# Refitting a helical minibinder to a pectin lyase fold

The target is a pectin lyase fold protein from Trichococcus; the chain shown may be one domain of it.

Target sequence: MAVKIMKPKVPSELPEKHFEDVYDAGEPYIDNALFKDCTISLATDSAVEFTEVKFDNVTFDEAAVSKMYLRDVVFERCDLANAQLSEMTMKRVTFLNCRLVGTSFAESYFEDVVFQDCNLQLAALGFSKQKNVHYASCRLKDADFYENKLAKVAFTDCDLSGINFVGTALKGIDISSSQFDRISVTIEDLKGCIVSQEQALDFLVMLGLVIKGN

The site is made mostly of loops. Acidic residues stand out: Glu107, Asp142, Asp144 and Glu147. Beside them lie two aromatic residues, Phe127 and Tyr146, and small or neutral ones such as Gly102, Ser104, Ala106, Leu122 and Gly126. Arg99 and Arg182 add patches of positive charge.

The binder is a 74-residue minibinder whose first two helices cover this site.

Starting sequence: MKKYTKEERKALHRLYIKQMAEVVKILKARGKSDEAVELGLKKLSNFYKRRRVQGPGTLLQVDDEIDLEDILNV

Co-folded model of the target and the binder:
């Protein structure tokens, strides 16, 4: 079943801006902007909002923002490794070809979000709620989805090796096109998960069964 | 084993997130490569995964002490 996801409503042409020129900690609302080929350092205890923004080939150096709000945002070829972005809210956001290694999205809310061709190895998404989210061709090795609430979430052609789904119900979630050598789940979490025949055998082996004929 | 409330599990998870940030900060300050930082984070992830999957009910043990010296040895 395909997940219907609202795409970012971003104009085809956005004025290129320099982050230092538009960011004001006293009024941290940034809209209608393209940030391109630059490094952004953003560490603040204040909420920050981006609306109708594209980040193109941007590195976020030592980013630490609690309560970042994104509406109609695109990240393309961006590096957010080890960024601390807990309690984030995203609505209609796309990450395309981004490095999100060790990025924290803990206690966040995603609605209409796509991760395409992203590296989310060791990303931390614990205690998050996700609605209408698609992970497509992503590396999710050792990512942490501890105690998530997932509604209409798809994993297509992903590497799920070592992913932690403990406390995350997978009913109706299809992982059949994705791959893993090991995965952290409980039997209760797996109820209603859609898997391939090969994956079903993998889960039986993980439970200690010996499969005859293999 | 104590069954933890949701609030207790969130508090322990916030500690995990803080420790991730601390591991990254310390290893970068030591001039370690991106790969070494990833190894440190993987060690930390494995410590918490073992606590979270130790049996039926997914109980956390709050009195387990993490050995940060071992985590940072990369």
């Amino acid at each position: 079943m395909a997940v219907k996801i609202m795409k970012p409503k971003v104009p085809s042409e956005l004025p290129e801006k320099h982050f230092e020129d538009v960011y004001d900690a006293g009024e941290p609302y940034i809209d209608n902007a393209l940030f391109k080929d630059c490094t952004i350092s953003l560490a603040t205890d204040s909420a920050v909002e981006f609306t109708e923004v594209k980040f193109d080939n941007v590195t976020f150096d030592e980013a630490a923002v609690s309560k970042m709000y994104l509406r109609d945002v695109v990240f393309e070829r961006c590096d957010l490794a080890n960024a601390q972005l807990s309690e984030m809210t995203m609505k209609r956001v796309t990450f395309l070809n981004c490095r999100l290694v060790g990025t924290s999205f803990a206690e966040s809310y995603f609605e209409d979000v796509v991760f395409q061709d992203c590296n989310l190895q060791l990303a931390a998404l614990g205690f998050s709620k996700q609605k209408n989210v698609h992970y497509a061709s992503c590396r999710l090795k050792d990512a942490d989805f501890y105690e998530n609430k997932l509604a209409k979430v798809a994993f297509t052609d992903c590497d799920l090796s070592g992913i932690n789904f403990v406390g995350t119900a997978l009913k109706g979630i299809d992982i059949s096109s994705s791959q893993f050598d090991r995965i952290s789940v409980t039997i209760e979490d797996l109820k209603g998960c859609i898997v391939s025949q090969e994956q079903a055998l993998d889960f039986l082996v993980m439970l200690g069964l010996v499969i005859k004929g293999n | 084993m104590k069954k933890y409330t949701k609030e207790e599990r969130k508090a322990l998870h916030r500690l995990y997130i803080k420790q991730m940030a601390e591991v990254v900060k310390i290893l970068k300050a030591r001039g370690k490569s991106d790969e070494a930082v990833e190894l440190g984070l993987k060690k930390l992830s494995n410590f918490y995964k073992r606590r979270r999957v130790q049996g039926p009910g997914t109980l956390l043990q709050v009195d387990d002490e993490i050995d940060l010296e071992d985590i940072l040895n990369v």

In the starting model, binder residues Arg9, Lys10, Arg14, Lys42, Lys49 and Arg52 form salt bridges with the target's acids, while Asp34 and Glu38 pair with Arg99. Structures and outcomes alike are computed: a structure prediction model's view of the interface stands in for any laboratory test. Each step changes the incumbent, meaning the best design so far.

## K10G, R14M, I17L and K49M

Evaluate K10G, R14M, I17L and K49M together: better binder, worse binder, or equivalent?

Worse binder, by a wide predicted margin, so the starting design remains the incumbent. On helix 1, Lys10 and Arg14 both pair with target Glu107; Gly10 offers almost nothing, and Met14 only rests against Glu107 and Phe127. Leu17 keeps Ile17's contact with Ala106 and adds Phe127. On helix 2, Lys49 loses its salt bridge with Asp142 and its hydrogen bond to the backbone of Gly162, and Met49 sits against Asp144 instead. The binder also shifts, and the salt bridges from Arg9 and Arg52 disappear. Removing three positive charges at once from an acidic site is a likely cause, though the four replacements cannot be separated.

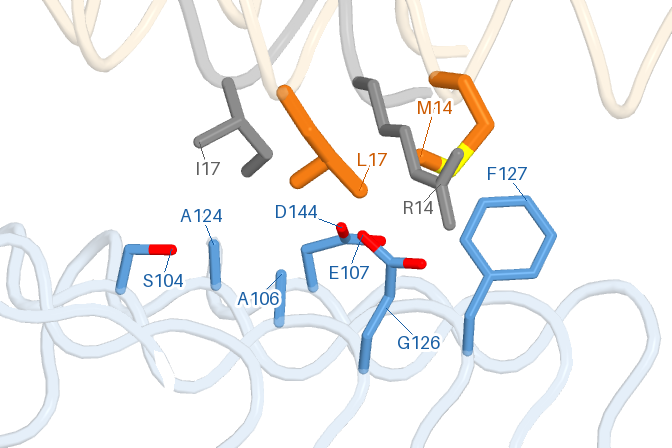
I17L and R14M near target residues Ala106, Glu107 and Phe127, with the old side chains gray, the new ones orange and the target's residues blue. Throughout, dashed lines are the polar contacts of just the one model drawn; the discussion ignores those that don't recur across predictions.

## K6R and E38R

If K6R and E38R were adopted, would they be worth keeping for binding purposes?

Not especially; predicted binding barely changes, and the incumbent stays. Arg6 keeps Lys6's contact with Phe127, though it lies near the target's positive Lys149. Glu38, on helix 2, pairs with Arg99 and touches Val101; Arg38 gives that up, sits near Arg99 with the same charge, and leans on Leu122. A cost would be expected from that swap, and the contacts do not clearly explain why none appears.

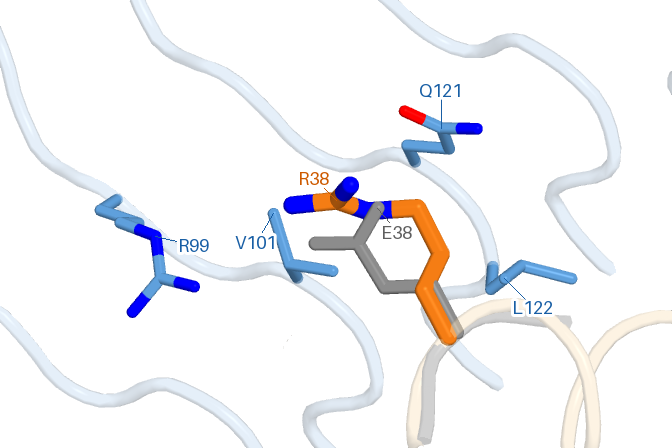
E38R near target residues Arg99, Val101 and Leu122.

## M1S, H13N, L39E and R52K

Is the effect of M1S, H13N, L39E and R52K on affinity positive, negative, or null?

Positive, according to the prediction: this set is better than the incumbent, and all four replacements are carried forward. Positions 1 and 39 have no lasting contact with the target before or after. Asn13, on helix 1, keeps His13's contacts with Gly126 and Phe127 and adds Tyr146. Lys52 preserves Arg52's salt bridge with Asp144 and its contact with Tyr146. Nearby, Arg9 now reaches Tyr146, Tyr16 meets Asp144 and Ile17 meets Ser104. The fuller contact around Tyr146 may help, but the credit belongs to the set.

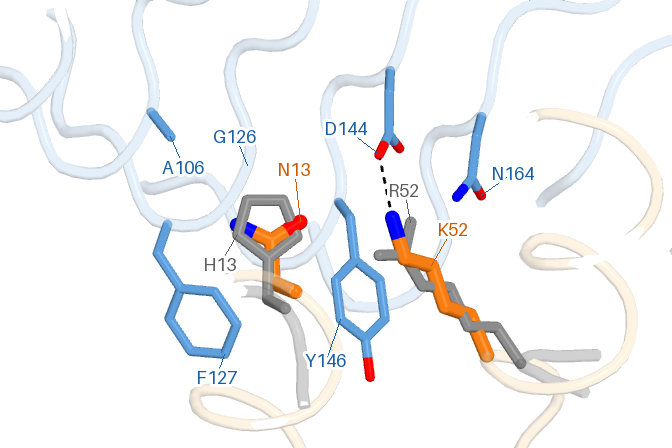
H13N and R52K near target residues Phe127, Asp144 and Tyr146.

## N13Q and L41F

True or false: the variant with N13Q and L41F would outperform the incumbent in binding the target?

False; it is predicted to underperform by far, and the incumbent stays. Gln13 holds on to Gly126 and Phe127 but loses Tyr146. On helix 2, Leu41 rests on Leu122, and the larger Phe41 spreads over Asn82, Gly102 and Leu122. So few lost contacts hardly account for so large a drop. The extra bulk at one or both positions may fit poorly, but this pair cannot say which.

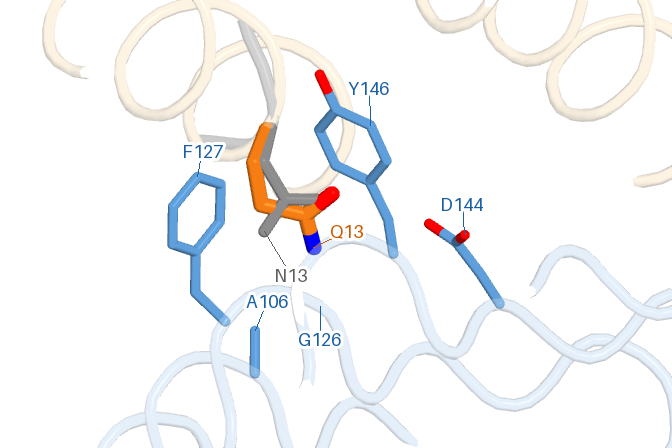
N13Q near target residues Gly126, Phe127 and Tyr146.

## I17V and K49Q

Evaluate I17V and K49Q: better binder, worse binder, or equivalent?

Equivalent, as far as the model can tell, so neither is carried forward. Val17 is shorter than Ile17 and makes only light contact with Ser86, Ser104, Ala106 and Ala124. Gln49 loses Lys49's salt bridge with Asp142, yet keeps the hydrogen bond to Gly162's backbone and settles against Asn164. That surviving polar contact may offset the missing charge.

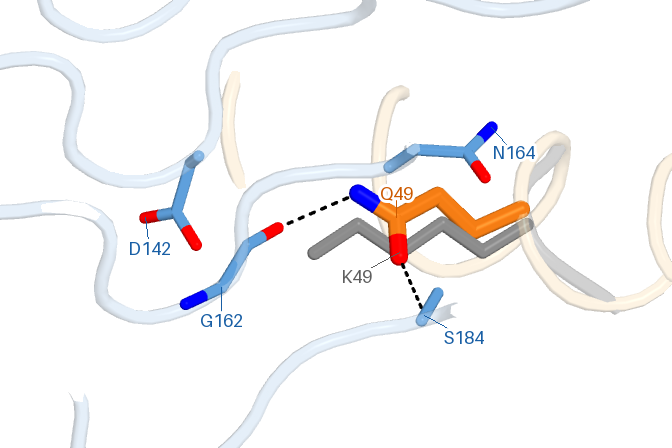
K49Q near target residues Asp142, Gly162 and Asn164.

## I17V and K52R

If I17V and K52R were adopted, would they be worth keeping for binding purposes?

Not especially; the predicted change is negligible, and the incumbent stays. Val17 again touches its neighbors only lightly. Arg52 keeps both the salt bridge with Asp144 and the contact with Tyr146, as expected when one positive side chain replaces another. Binder Asn13 loses its contact with Tyr146, without a visible penalty.

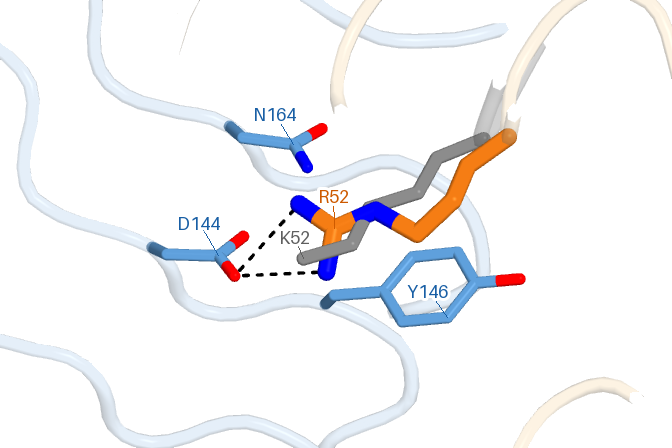
K52R near target residues Asp144 and Tyr146.

## R14Q and D63Q

Is the effect of R14Q and D63Q on affinity positive, negative, or null?

Null, in the prediction, and the incumbent stays. Arg14 forms a salt bridge with Glu107; Gln14 has no charge but still makes a hydrogen bond to the same residue, which may be enough here. Position 63, on helix 3, has no lasting target contact with either side chain. Asn13 loses its contact with Gly126.

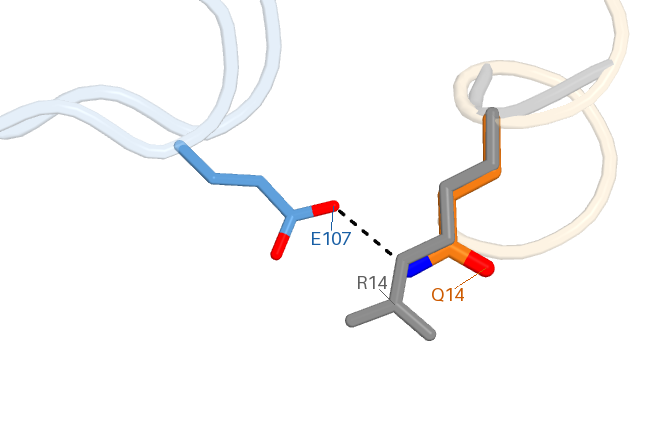
R14Q near target residue Glu107.

## A21L, V37I, S45A and K49Y

True or false: the variant with A21L, V37I, S45A and K49Y would outperform the incumbent in binding the target?

False; it is predicted to fall far behind, and the incumbent stays. Beforehand, Ala21 lightly meets Gln84, Val37 lightly meets Asn82, and Ser45 grazes Leu122 and Asp142, while Lys49 holds Asp142 and the backbone of Gly162. The model finds no reliable placement for the variant, so there are no new contacts to compare. Added bulk at 21, 37 and 49 may not fit a closely matched surface, but the four replacements are not tested apart.

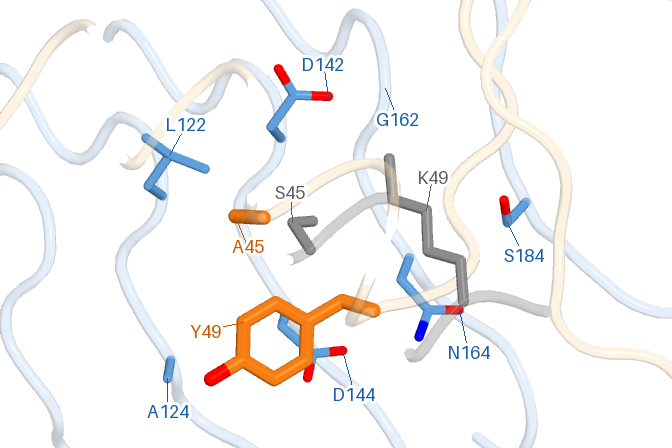
K49Y and S45A, with the variant laid onto the earlier design's pose, near target residues Leu122, Asp142 and Gly162.

## K10V and L59I

Evaluate K10V and L59I: better binder, worse binder, or equivalent?

Equivalent, by prediction, and the incumbent stays. Val10 gives up Lys10's salt bridge with Glu107 but keeps contact with Phe127, a reasonable match of nonpolar side chains. On helix 3, Leu59 shares a backbone-to-backbone hydrogen bond with Val185 and touches Val185, Phe203 and Leu207; with Ile59, all of this vanishes. That the loss costs so little suggests these helix 3 contacts matter little.

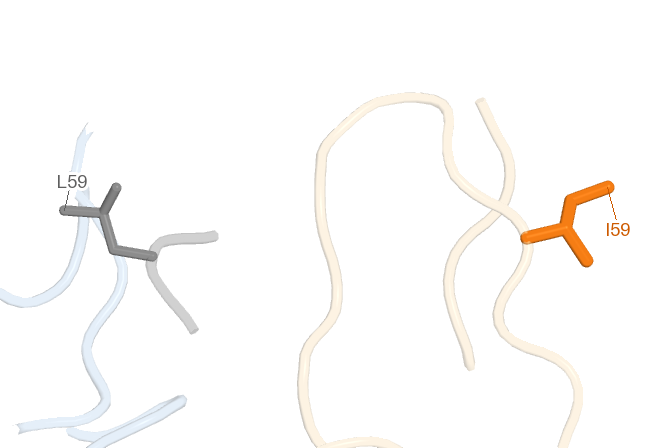
L59I, with the old binder laid onto the new pose and no target residue close enough to be drawn.

## L59M and L60Q

If L59M and L60Q were adopted, would they be worth keeping for binding purposes?

Not especially; predicted binding hardly moves, and the incumbent stays. Met59 loses the same contacts with Val185, Phe203 and Leu207 that Ile59 does. Position 60 has no lasting target contact before or after. Binder Lys42 comes near the target's Lys141, a mild mismatch of like charges. Once more, helix 3 seems to contribute little.

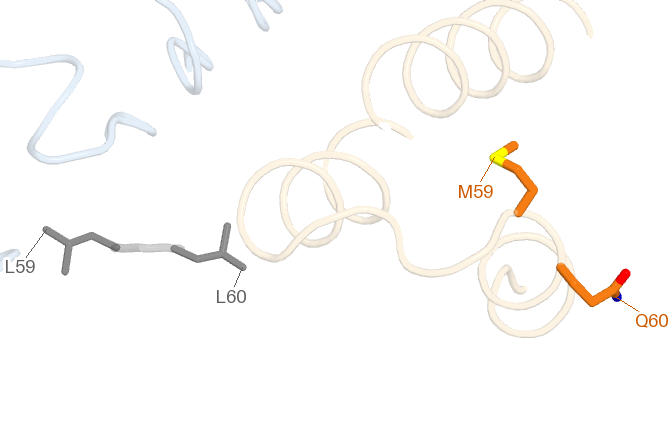
L59M and L60Q, with the old binder laid onto the new pose and no target residue close enough to be drawn.

## N13L, K42A, L59M and Q61M

Is the effect of N13L, K42A, L59M and Q61M on affinity positive, negative, or null?

Negative: predicted binding is plainly worse, and the incumbent stays. Leu13 keeps Gly126 and Phe127 but loses Tyr146. Ala42 is too short to replace Lys42's salt bridge with Asp142 and only grazes Leu122, although it also removes a positive charge from beside Arg182. Met59 and Met61 drop their predecessors' contacts, which for Gln61 are Arg182 and Met206. Lys10 loses its salt bridge with Glu107 too. Losing two salt bridges together may explain the decline, but no single replacement can be blamed.

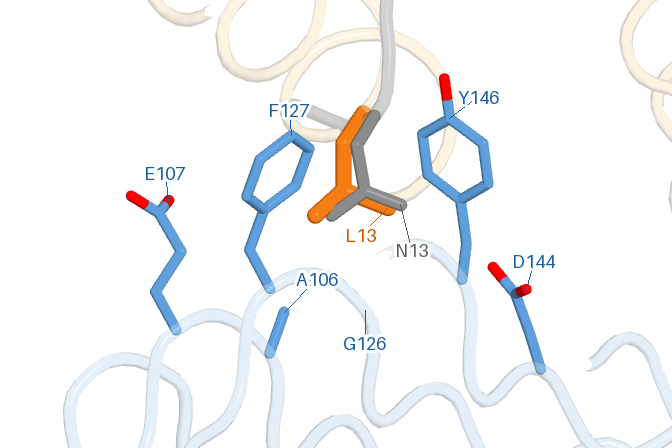
N13L near target residues Gly126, Phe127 and Tyr146.

## L59I and D63S

True or false: the variant with L59I and D63S would outperform the incumbent in binding the target?

False; the two are predicted to tie, and the incumbent stays. Ile59 again gives up Val185, Phe203 and Leu207, while position 63 remains without lasting contact as Asp or Ser. The tie fits a helix 3 that lies at the margin of the interface.

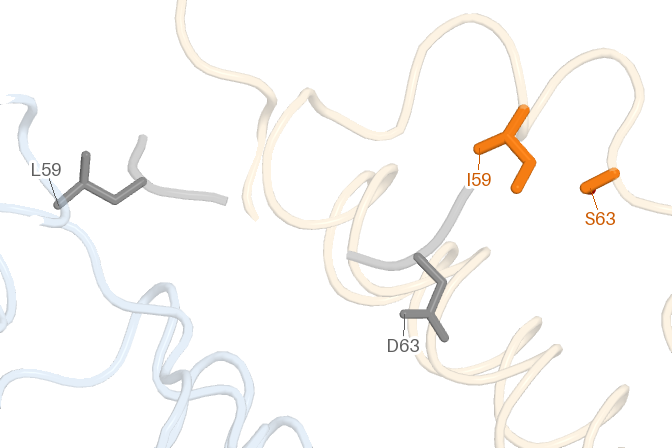
L59I and D63S, with the old binder laid onto the new pose and no target residue close enough to be drawn.

## R9K, N13R, K52Y and Q61E

Evaluate R9K, N13R, K52Y and Q61E: better binder, worse binder, or equivalent?

Worse binder, and far worse in the prediction, so the incumbent stays. Lys9 keeps the salt bridge with Glu147 and the contacts with Phe127 and Tyr146. Arg13 leaves Gly126 but gains a salt bridge with Asp144, just as Tyr52 gives one up; Tyr52 rests on Tyr146 and Asn164. Glu61 loses Arg182 and Met206. On paper the charges nearly balance, so these contacts do not explain the size of the fall.

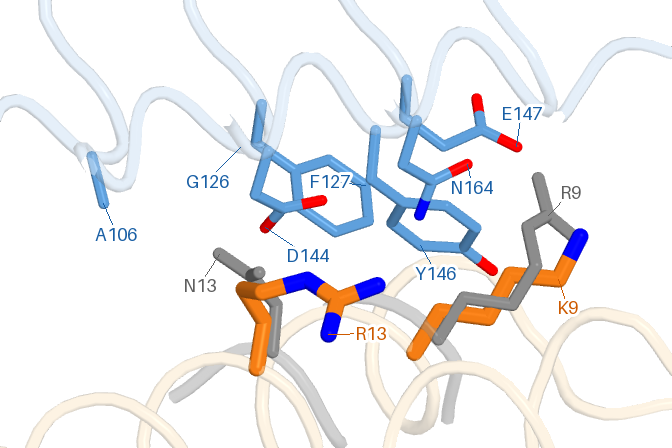
R9K and N13R near target residues Phe127, Asp144, Tyr146 and Glu147.

## K10N and V37A

If K10N and V37A were adopted, would they be worth keeping for binding purposes?

No, predicted binding declines sharply with them, and the incumbent stays. Asn10 loses the salt bridge with Glu107, though it still meets Phe127 and gains contact and hydrogen bonds with Tyr146, one of them from its own backbone. Ala37 touches Asn82 as lightly as Val37 does. The whole binder shifts: Arg9 loses Tyr146 and its salt bridge with Glu147, and Asp34 moves near the target's Asp79, another acid. The new hydrogen bonds probably do not repay the lost charge pairing.

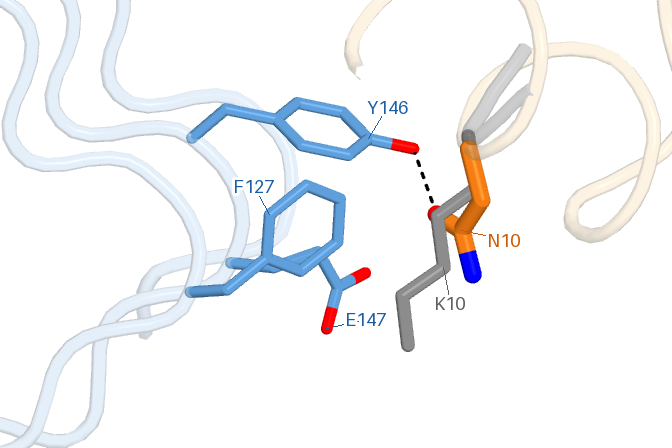
K10N, with the old binder laid onto the new pose, near target residues Phe127, Tyr146 and Glu147.

## R14K, A21V, K28Y and T58L

Is the effect of R14K, A21V, K28Y and T58L on affinity positive, negative, or null?

Negative, and strongly so in the prediction; the incumbent stays. Beforehand, Arg14 pairs with Glu107, Ala21 lightly meets Gln84, Lys28 lies loosely by Glu62 and Asn82, and Thr58 rests on Thr186. The variant has no dependable modelled placement, so its contacts cannot be read. R14K at least keeps the positive charge, which makes the changes of size or polarity elsewhere likelier suspects, though none is isolated.

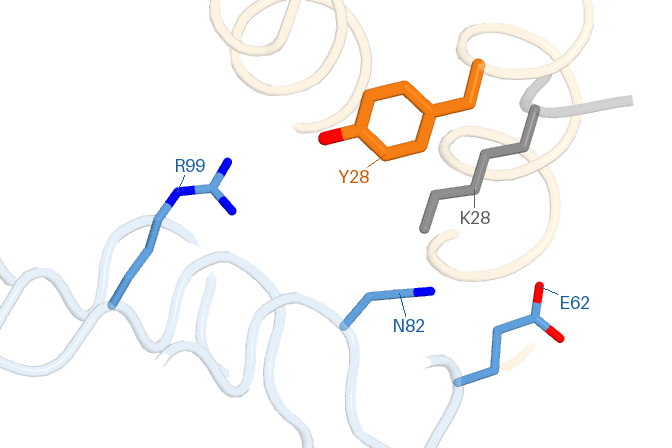
K28Y near target residues Glu62, Asn82 and Arg99.

## K42V and Q61G

True or false: the variant with K42V and Q61G would outperform the incumbent in binding the target?

False; a tie is predicted, and the incumbent stays. Val42 loses the salt bridge with Asp142 but rests on Leu122, and it no longer places a positive charge near Arg182. Those gains may offset the loss. Gly61 drops Gln61's contacts with Arg182 and Met206 at no apparent cost.

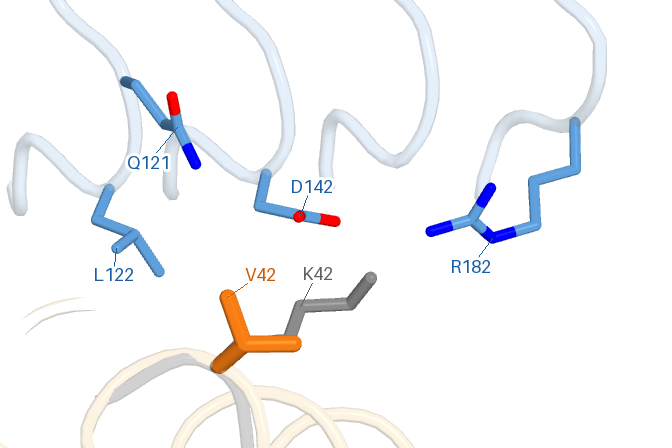
K42V near target residues Leu122, Asp142 and Arg182.

## N46D and D63Y

Evaluate N46D and D63Y: better binder, worse binder, or equivalent?

Better binder, the model predicts, and both replacements are carried forward. The contacts do not explain why. Asn46, on helix 2, has no lasting target contact, and Asp46 brings a negative charge near the target's Asp142, normally unfavorable. Tyr63 touches nothing on the target. Nearby, Lys49 gains contact with Asn164, while Asn13 loses Gly126. The gain belongs to the pair.

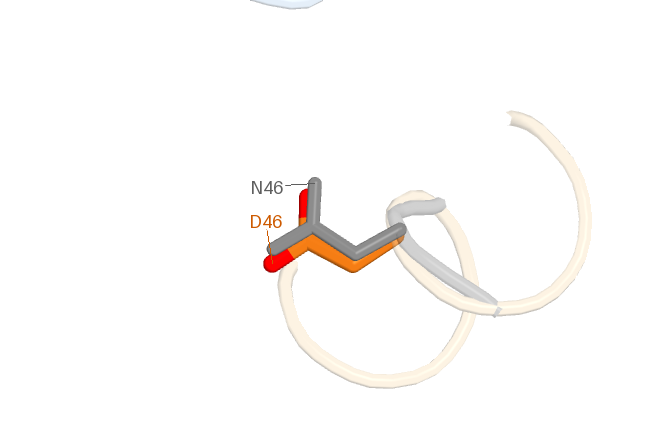
N46D, with no target residue close enough to be drawn.

## The best design

The last incumbent is the best design overall, and is predicted to bind better than the start. It carries M1S, H13N, L39E, R52K, N46D and D63Y.

Final sequence: SKKYTKEERKALNRLYIKQMAEVVKILKARGKSDEAVEEGLKKLSDFYKRRKVQGPGTLLQVYDEIDLEDILNV

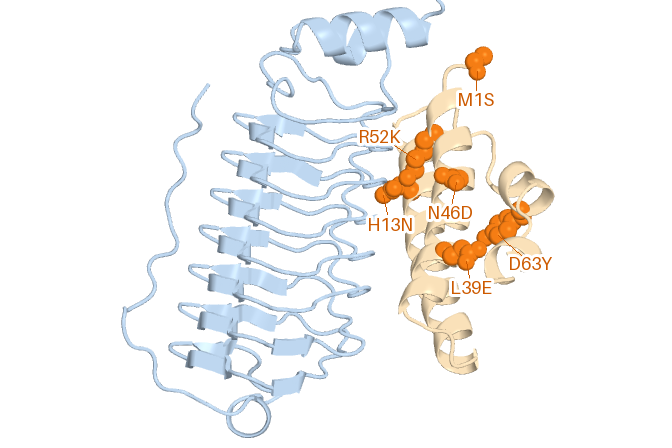
The whole final complex, with the target pale blue, the binder pale orange and the side chains that differ from the start shown as orange spheres.

## What this target wants from a binder

The predictions favor a first helix that sets positive side chains against the acids and a modest polar one near the aromatics. Arg9 faces Glu147, and Lys10 and Arg14 share Glu107. Position 10 tolerates Val, and 14 tolerates Gln, so neither charge looks essential alone. Asn13 sits by Phe127 and Tyr146; Gln, Leu and Arg there all appear in losing sets, though never alone. Position 17 needs only a small nonpolar side chain, Ile or Val, near Ser104 and Ala106. Position 21 is best kept small: Leu and Val both appear in sets that fare far worse.

On helix 2, position 52 wants Lys or Arg for Asp144. Position 49 does well with Lys, or with Gln, which can still bond to Gly162's backbone; Met and Tyr appear only in sets that fare far worse. Position 42 accepts Lys facing Asp142 or Val against Leu122. Asp34 and Glu38 pair with Arg99, yet Arg38 is tolerated in the starting design.

Helix 3 is forgiving at 59, 60 and 63. Above all, the predictions advise against stripping several charged contacts at once, or adding bulk where the binder sits close.